Side-chain edits in a minibinder against a bacterial PIN family protein

The target was a putative toxin component, of the PIN family, from a bacterial toxin-antitoxin system.

Target sequence: MLKVVLDTNIIVSAVAFGRLPANILERAVEGEFINVTSDFILQEVETVLVKKFRWSIQDAQDVITLLLGFSELVKPQVQIVALDYPPDNHILECAIAGKADLIVTGDKKHLLPLKQYEGIRILSVGAFLDWINTVR

Starting design, a 68-residue minibinder: MSEFSPETQARNKARLRRRLAARFERRMARLAARGRSLTPRQKYAYVVARYGSKPPEYRRAIERLLGL

Predicted starting complex, target first:
């Protein structure tokens, strides 16, 4: 089963705006791939929804509950210092700990330019959807 | 209306919940065809997707019914 890490902003975009990122969450619920996540990512999602989007704590926690219903939660044990932006290193830590096949991100500055990290491919939303629709 | 407006966000949240609930229902149907069911955690996520706009007491009653 394909294992995929979704960057915090992919999840936030899905929840706050819908569009293509919401389709990714739907596919994870259907079981087309395993969403791999971490406490760091879940806490970031909650923080962004509450602080930036002004959601109630309960509504943000409902999102966390939904995510846990179709995600594998991992606890990274190793610090990665590959990028000079610590939140993106935590995405890599999650992917390594979960033995993920893919990372999906919109980060054109730090994550996407890597193209891969230790055999883990790093894709945009559009590239991921094209890939999963083609490979089946 | 802007993408960040409270009204737009409320609409998008409700739409996502409905879309995810429908996907859980499709997955339940496929599992039932094989004599299987969602795990307790998946059932709870489905309840939150389907009924998450309900008062907390109602949601807690559903949790008790599902054995969570």
């Amino acid at each position: 089963m394909l294992k995929v890490v979704l960057d915090t902003n992919i999840i936030v975009s899905a929840v706050a705006f819908g569009r293509l990122p919401a389709n990714i969450l739907e596919r994870a619920v259907e079981g087309e791939f395993i969403n791999v996540t971490s406490d760091f990512i879940l806490q970031e999602v909650e923080t962004v929804l509450v602080k930036k989007f002004r959601w109630s704590i309960q509504d943000a926690q409902d999102v966390i509950t939904l995510l846990l219903g179709f995600s594998e939660l991992v606890k990274p044990q190793v610090q990665i210092v590959a990028l000079d932006y610590p939140p993106d290193n935590h995405i890599l830590e999650c992917a390594i700990a979960g033995k993920a096949d893919l990372i999906v991100t919109g980060d054109k500055k730090h994550l996407l330019p890597l193209k891969q990290y230790e055999g883990i491919r790093i894709l945009s939303v559009g590239a991921f959807l094209d890939w999963i629709n083609t490979v089946r | 209306m802007s993408e960040f407006s409270p009204e737009t966000q409320a609409r998008n949240k409700a739409r996502l919940r409905r879309r995810l609930a429908a996907r859980f229902e499709r997955r339940m149907a496929r599992l039932a065809a094989r004599g299987r069911s969602l795990t307790p955690r998946q059932k709870y996520a489905y309840v939150v997707a389907r009924y998450g706009s309900k008062p907390p007491e109602y949601r807690r009653a559903i949790e008790r019914l599902l054995g969570l």

All structures and outcomes described here were computed, and none was measured.

The L20→W variant was predicted to bind less tightly than the template, the best design so far, which at this point was the starting one. In the binder's first helix, L20 had rested against target L25 and E26. Tryptophan kept L25, left E26 and reached V29, L66, L67 and F70. This wider hydrophobic contact brought no benefit, perhaps because the rigid indole fitted the space poorly.

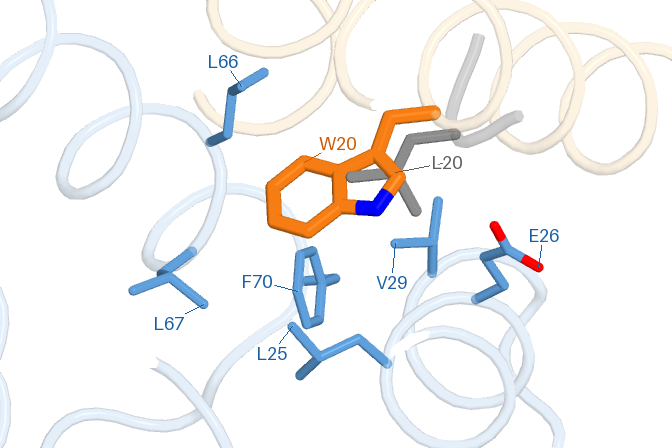
Binder L20→W beside target L25, E26, V29, L66, L67 and F70, with the old side chain gray, the new one orange and target residues blue. Dashes in these pictures mark polar contacts in a single prediction; the discussion ignores those that don't recur across predictions.

With F24→K applied, predicted binding fell sharply. F24, a turn further along the first helix, had lain against target V29, and the lysine variant could not be placed reliably on the target. A charged group was probably a poor substitute for a ring covering a nonpolar surface.

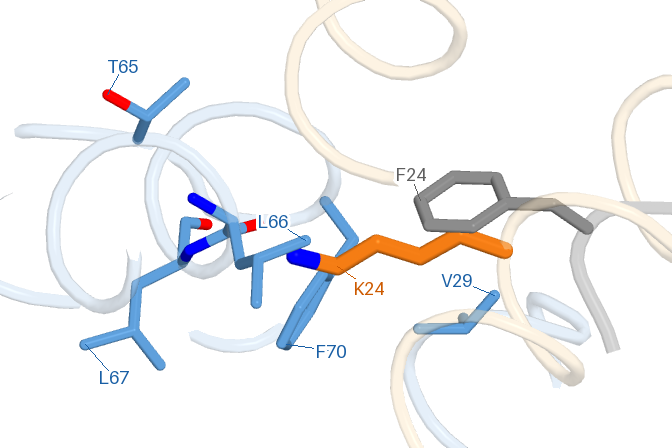
Binder F24→K, laid onto the template's pose, near target V29, T65, L66, L67 and F70.

Following R19→F, the binder was expected to bind far more weakly. Its R19, in the first helix, had pressed against target E26 and formed a salt bridge with it. Phenylalanine cannot pair with a carboxylate, which may explain why the modelled complex became uncertain.

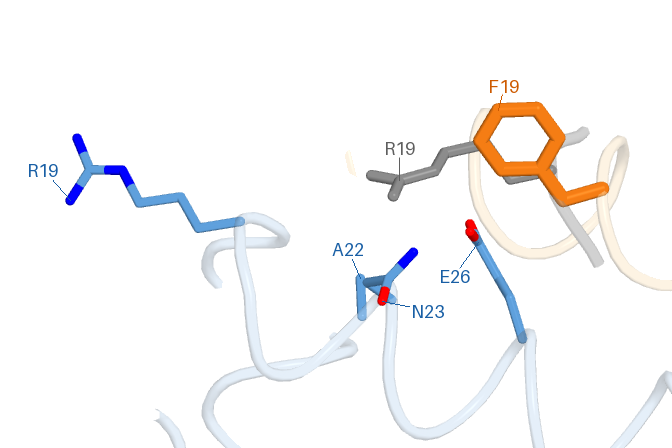
Binder R19→F near the target's own R19, A22, N23 and E26.

Computationally, the binder carrying R27→F compared very unfavorably with the template. Late in the first helix, R27 had donated a hydrogen bond to the backbone of target V29 and leaned on E30. No dependable binding position emerged with phenylalanine, plausibly because its side chain has no donor to offer a backbone carbonyl.

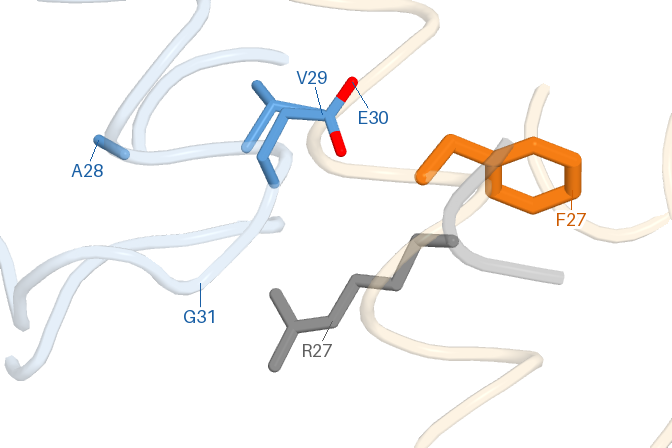
Binder R27→F, laid onto the template's pose, near target A28, V29, E30 and G31.

When R41→M was introduced, the predicted complex was tighter, and this variant became the template. In the binder's second helix, arginine had lain against target L68 without forming a salt bridge, and methionine kept that contact. The gain probably came from matching a leucine with a flexible nonpolar chain and removing a charge that had no partner on the target.

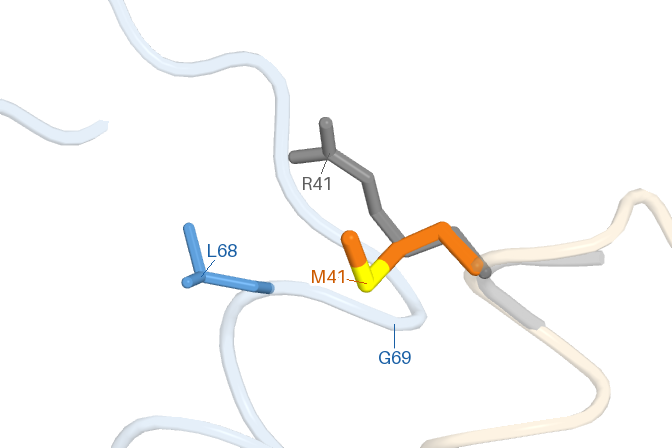
Binder R41→M beside target L68 and G69.

Once R26→Q was in the sequence, predicted affinity was lower than the template's. R26, in the first helix, had formed a salt bridge with target E30, which the shorter, neutral glutamine only grazed. Elsewhere, target D62 gained a salt bridge from binder R59 and lost a hydrogen bond from binder S53. The missing link to E30 was the likeliest cost.

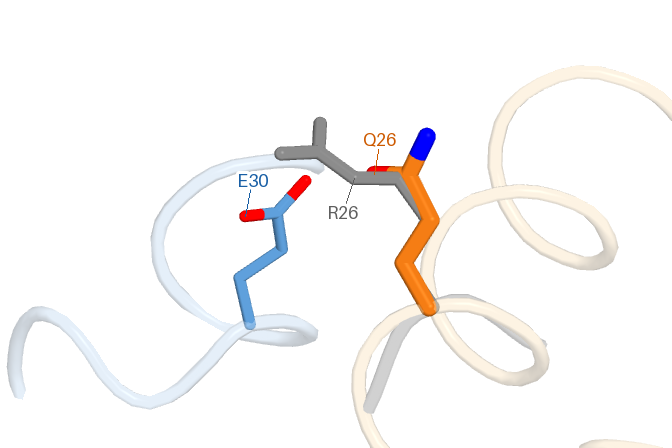
Binder R26→Q near target E30.

The R27→V variant was predicted to bind much less tightly than the template, and its placement was unreliable. Like phenylalanine, valine could not replace arginine's hydrogen bond to the backbone of target V29. A small side chain thus fared as poorly as a large one, suggesting that the lost interaction mattered more than bulk.

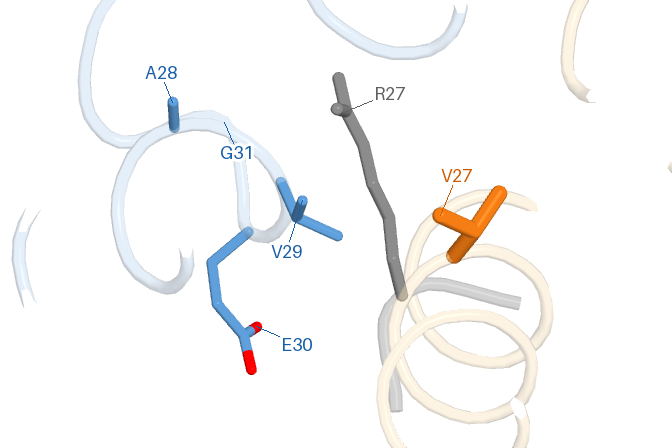
Binder R27→V, laid onto the template's pose, near target A28, V29, E30 and G31.

With F24→L applied, computed binding went down. Leucine still touched target V29, but its neighbors rearranged: binder L20 moved from target L25 to V29, binder R23 left V29, and binder V48 left target L66. Leucine was tolerated better than lysine had been, so nonpolar character seemed to count here, with the larger ring better supporting the surrounding packing.

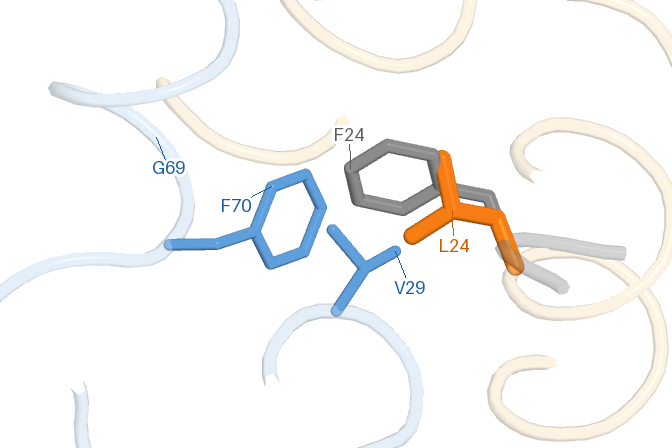
Binder F24→L near target V29, G69 and F70.

Following R27→Y, the binder was expected to hold the target far more weakly. Tyrosine stayed against target E30 but made no hydrogen bond to the V29 backbone, and binder R30 lost its salt bridge with E30. A hydroxyl on a rigid ring apparently could not stand in for the donor at the end of arginine's flexible chain.

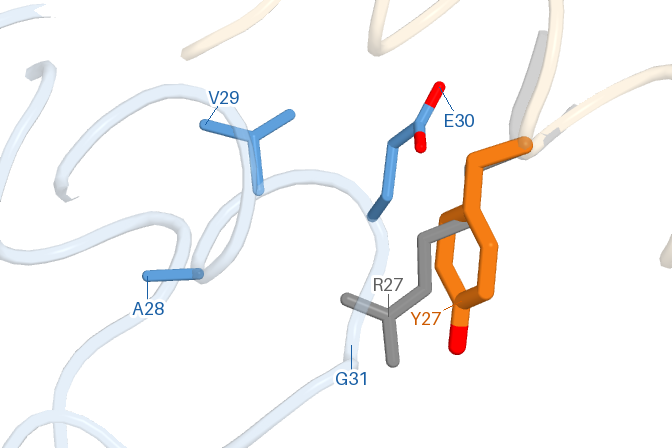
Binder R27→Y near target A28, V29, E30 and G31.

In the calculations, the binder carrying A49→Y bound less well than the template. A49, in the second helix, had only brushed target L66, whereas tyrosine lay against both D62 and L66. Binder L20 and F24 also reached L66, and L20 traded target L25 for V29, while binder R23 lost V29 and binder V48 lost L66. Accommodating the ring seemed to disturb more useful packing than it added.

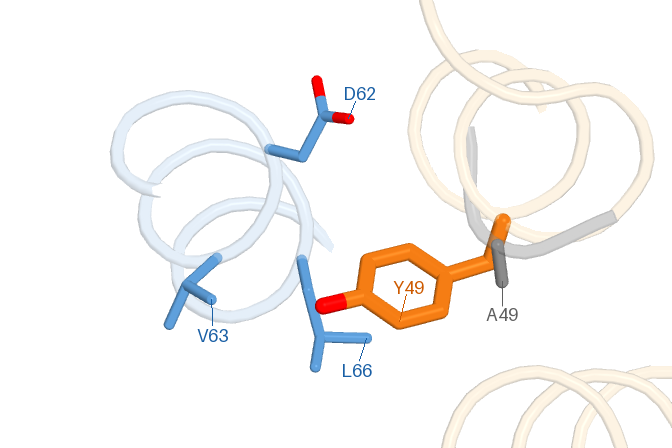
Binder A49→Y near target D62, V63 and L66.

When R26→K was introduced, the modelled complex was weaker. Lysine kept the positive charge but, like glutamine, scarcely reached target E30, and the salt bridge was lost. Charge alone was therefore insufficient, and arginine's length and broad guanidinium group probably made the pairing possible.

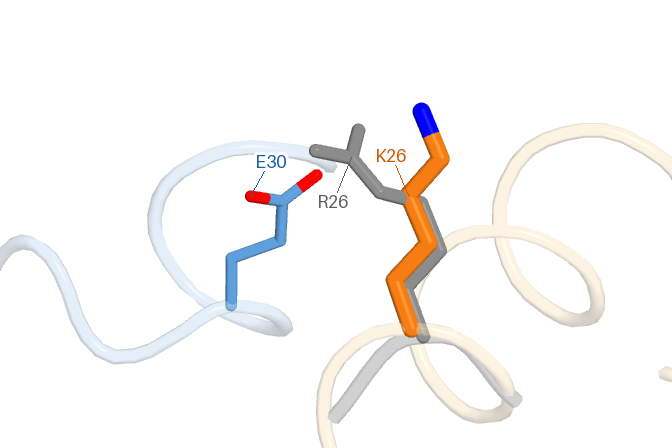
Binder R26→K near target E30.

Once L16→R was in the sequence, predicted affinity was much lower. L16, in the middle of the first helix, had sat against target V15. Arginine found no consistent partner on the target, and the binder settled in a different position. Replacing a hydrophobic contact with a long, charged chain probably made the original arrangement too costly.

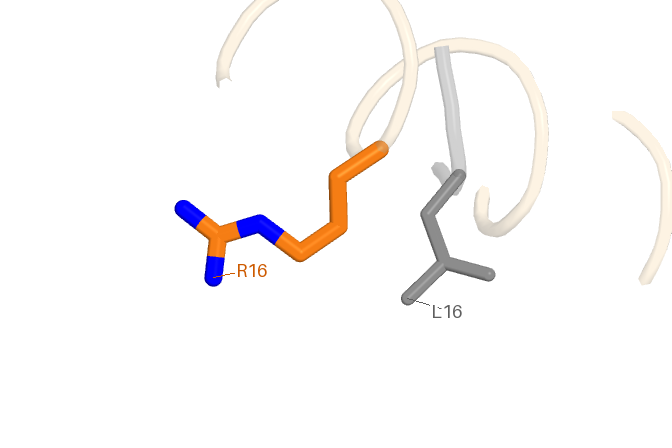
Binder L16→R, with the template laid onto the new pose and no target residue near enough to be drawn.

The S53→P variant was predicted to bind far less tightly than the template. From the loop after the binder's second helix, S53 had hydrogen-bonded to target Q58 and D62. With proline, the binder had no well-defined position on the target. Proline lacks both a hydroxyl and a backbone NH, and it restricts a loop's shape, so either lost bonding or distortion could have been responsible.

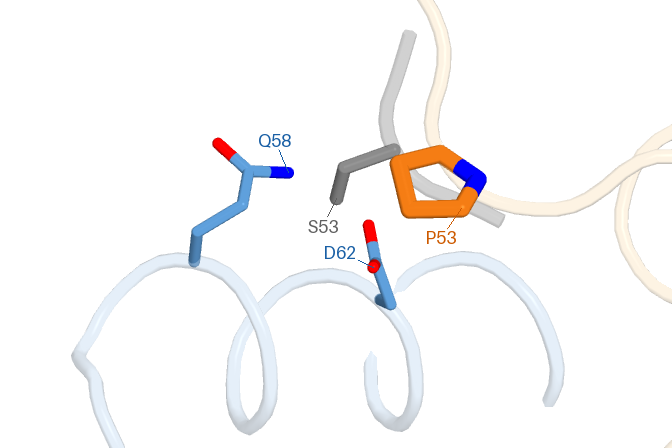
Binder S53→P near target Q58 and D62.

With L16→A applied, predicted binding dropped steeply and the arrangement of the complex was left in doubt. Alanine is nonpolar and suits a helix, but it was probably too short to replace leucine against target V15. Together with the arginine result, this suggested a need for both hydrophobicity and adequate size.

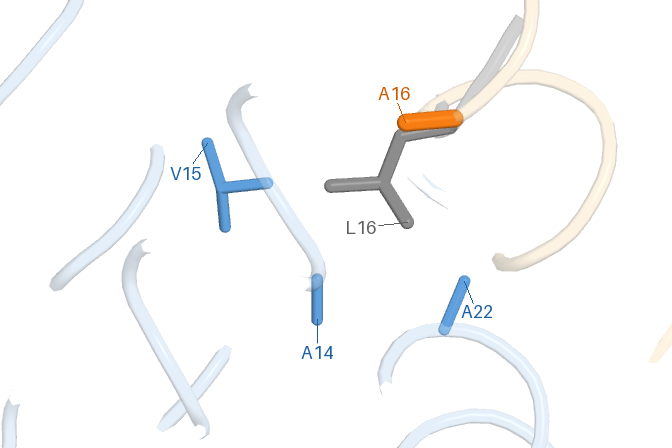
Binder L16→A, laid onto the template's pose, near target A14, V15 and A22.

Following R17→V, the binder was expected to bind much more weakly. R17, in the first helix, had formed salt bridges with target D59 and D62. The valine variant yielded no trustworthy complex, presumably because a short, neutral side chain left this acidic patch without an important partner.

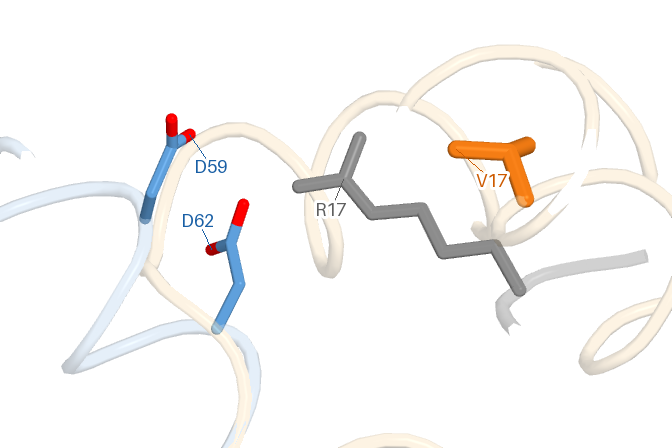
Binder R17→V, laid onto the template's pose, near target D59 and D62.

Computationally, the binder carrying A49→V fared far worse than the template, and its position on the target was uncertain. Alanine's faint contact with target L66 did not explain so large a loss. Nor did size alone, since the bigger tyrosine had cost less. Valine branches close to the backbone and may have strained the second helix or its packing.

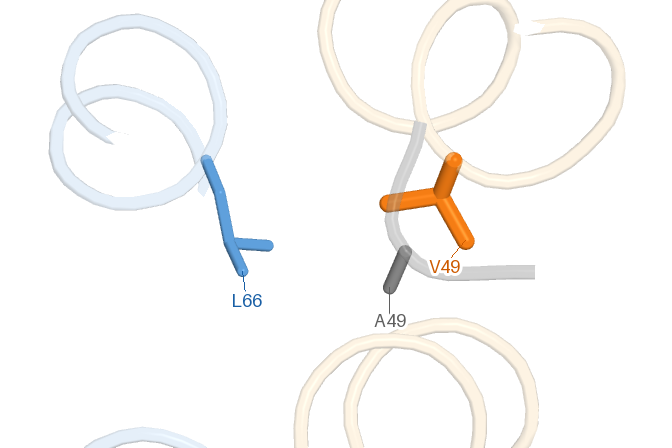
Binder A49→V near target L66.

When A45→N was introduced, the predicted complex was much weaker and could not be modelled with confidence. A45, on the second helix, had been in light contact with target T65, L66 and G69. The helices may have approached too closely there to admit a larger, polar side chain, and asparagine is also a poorer helix former than alanine.

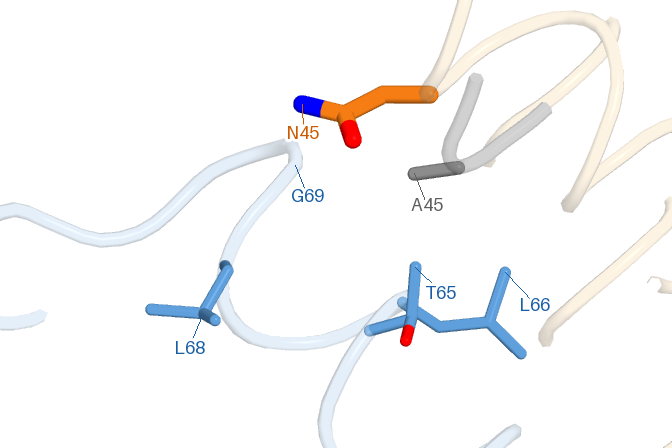
Binder A45→N near target T65, L66, L68 and G69.

Once K13→F was in the sequence, predicted affinity was much higher, and this variant became the template. In the first helix, K13 had lain against target W55 and formed a salt bridge with D59. Phenylalanine gave up D59, kept W55 and reached V15, V63 and L66. Binder Q9, L16 and L20 gained contacts with target A16, A22 and L66, respectively. Meanwhile, binder R27 ceased to lean on target E30, binder Y44 left target T65, and binder S53 lost its hydrogen bond to target D62. Filling a hydrophobic pocket with the ring apparently outweighed all these losses.

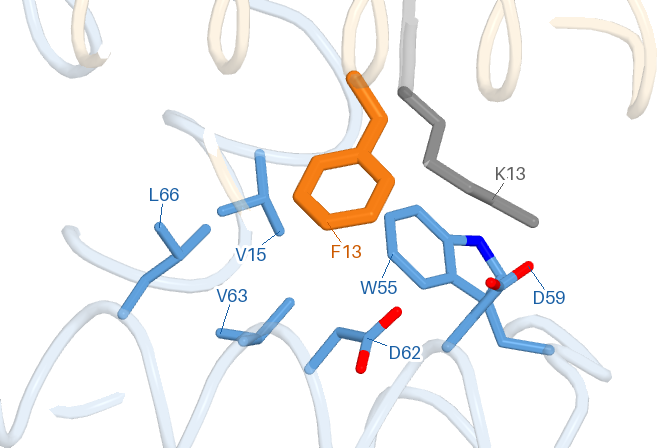
Binder K13→F near target V15, W55, D59, D62, V63 and L66.

The best design overall carried R41→M and K13→F. Its interface was modelled with confidence, and it was predicted to bind far better than the starting design.

Final sequence: MSEFSPETQARNFARLRRRLAARFERRMARLAARGRSLTPMQKYAYVVARYGSKPPEYRRAIERLLGL

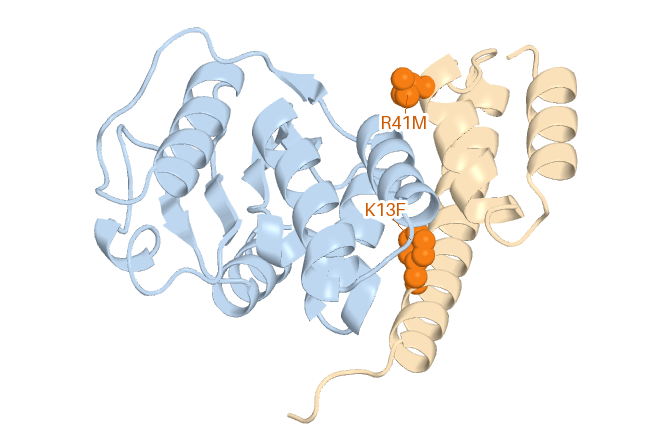
The whole final complex, with the target pale blue, the binder pale orange and the edited side chains M41 and F13 as orange spheres.

Against this target, the predictions favored nonpolar side chains fitted to its hydrophobic surfaces. On the binder, these were phenylalanine at 13 among target V15, W55, V63 and L66, leucine at 16 against V15 and A22, leucine at 20 and phenylalanine at 24 against V29, and methionine at 41 against L68. Alanine was preferred at binder positions 45 and 49, close to target L66.

Around that core, the predictions favored keeping the binder's arginines: R17 for target D59 and D62, R19 for E26, R26 for E30, and R27 for the backbone of V29. Serine was preferred to proline at binder position 53, although its hydrogen bond to target D62 was absent from the best design. The changes to avoid were placing charge on the hydrophobic contacts, shrinking binder L16 or F24, enlarging L20, A45 or A49, and replacing these arginines, even with lysine in the case of R26. The one salt bridge worth trading was that of binder K13, where an aromatic ring could reach a nonpolar pocket instead.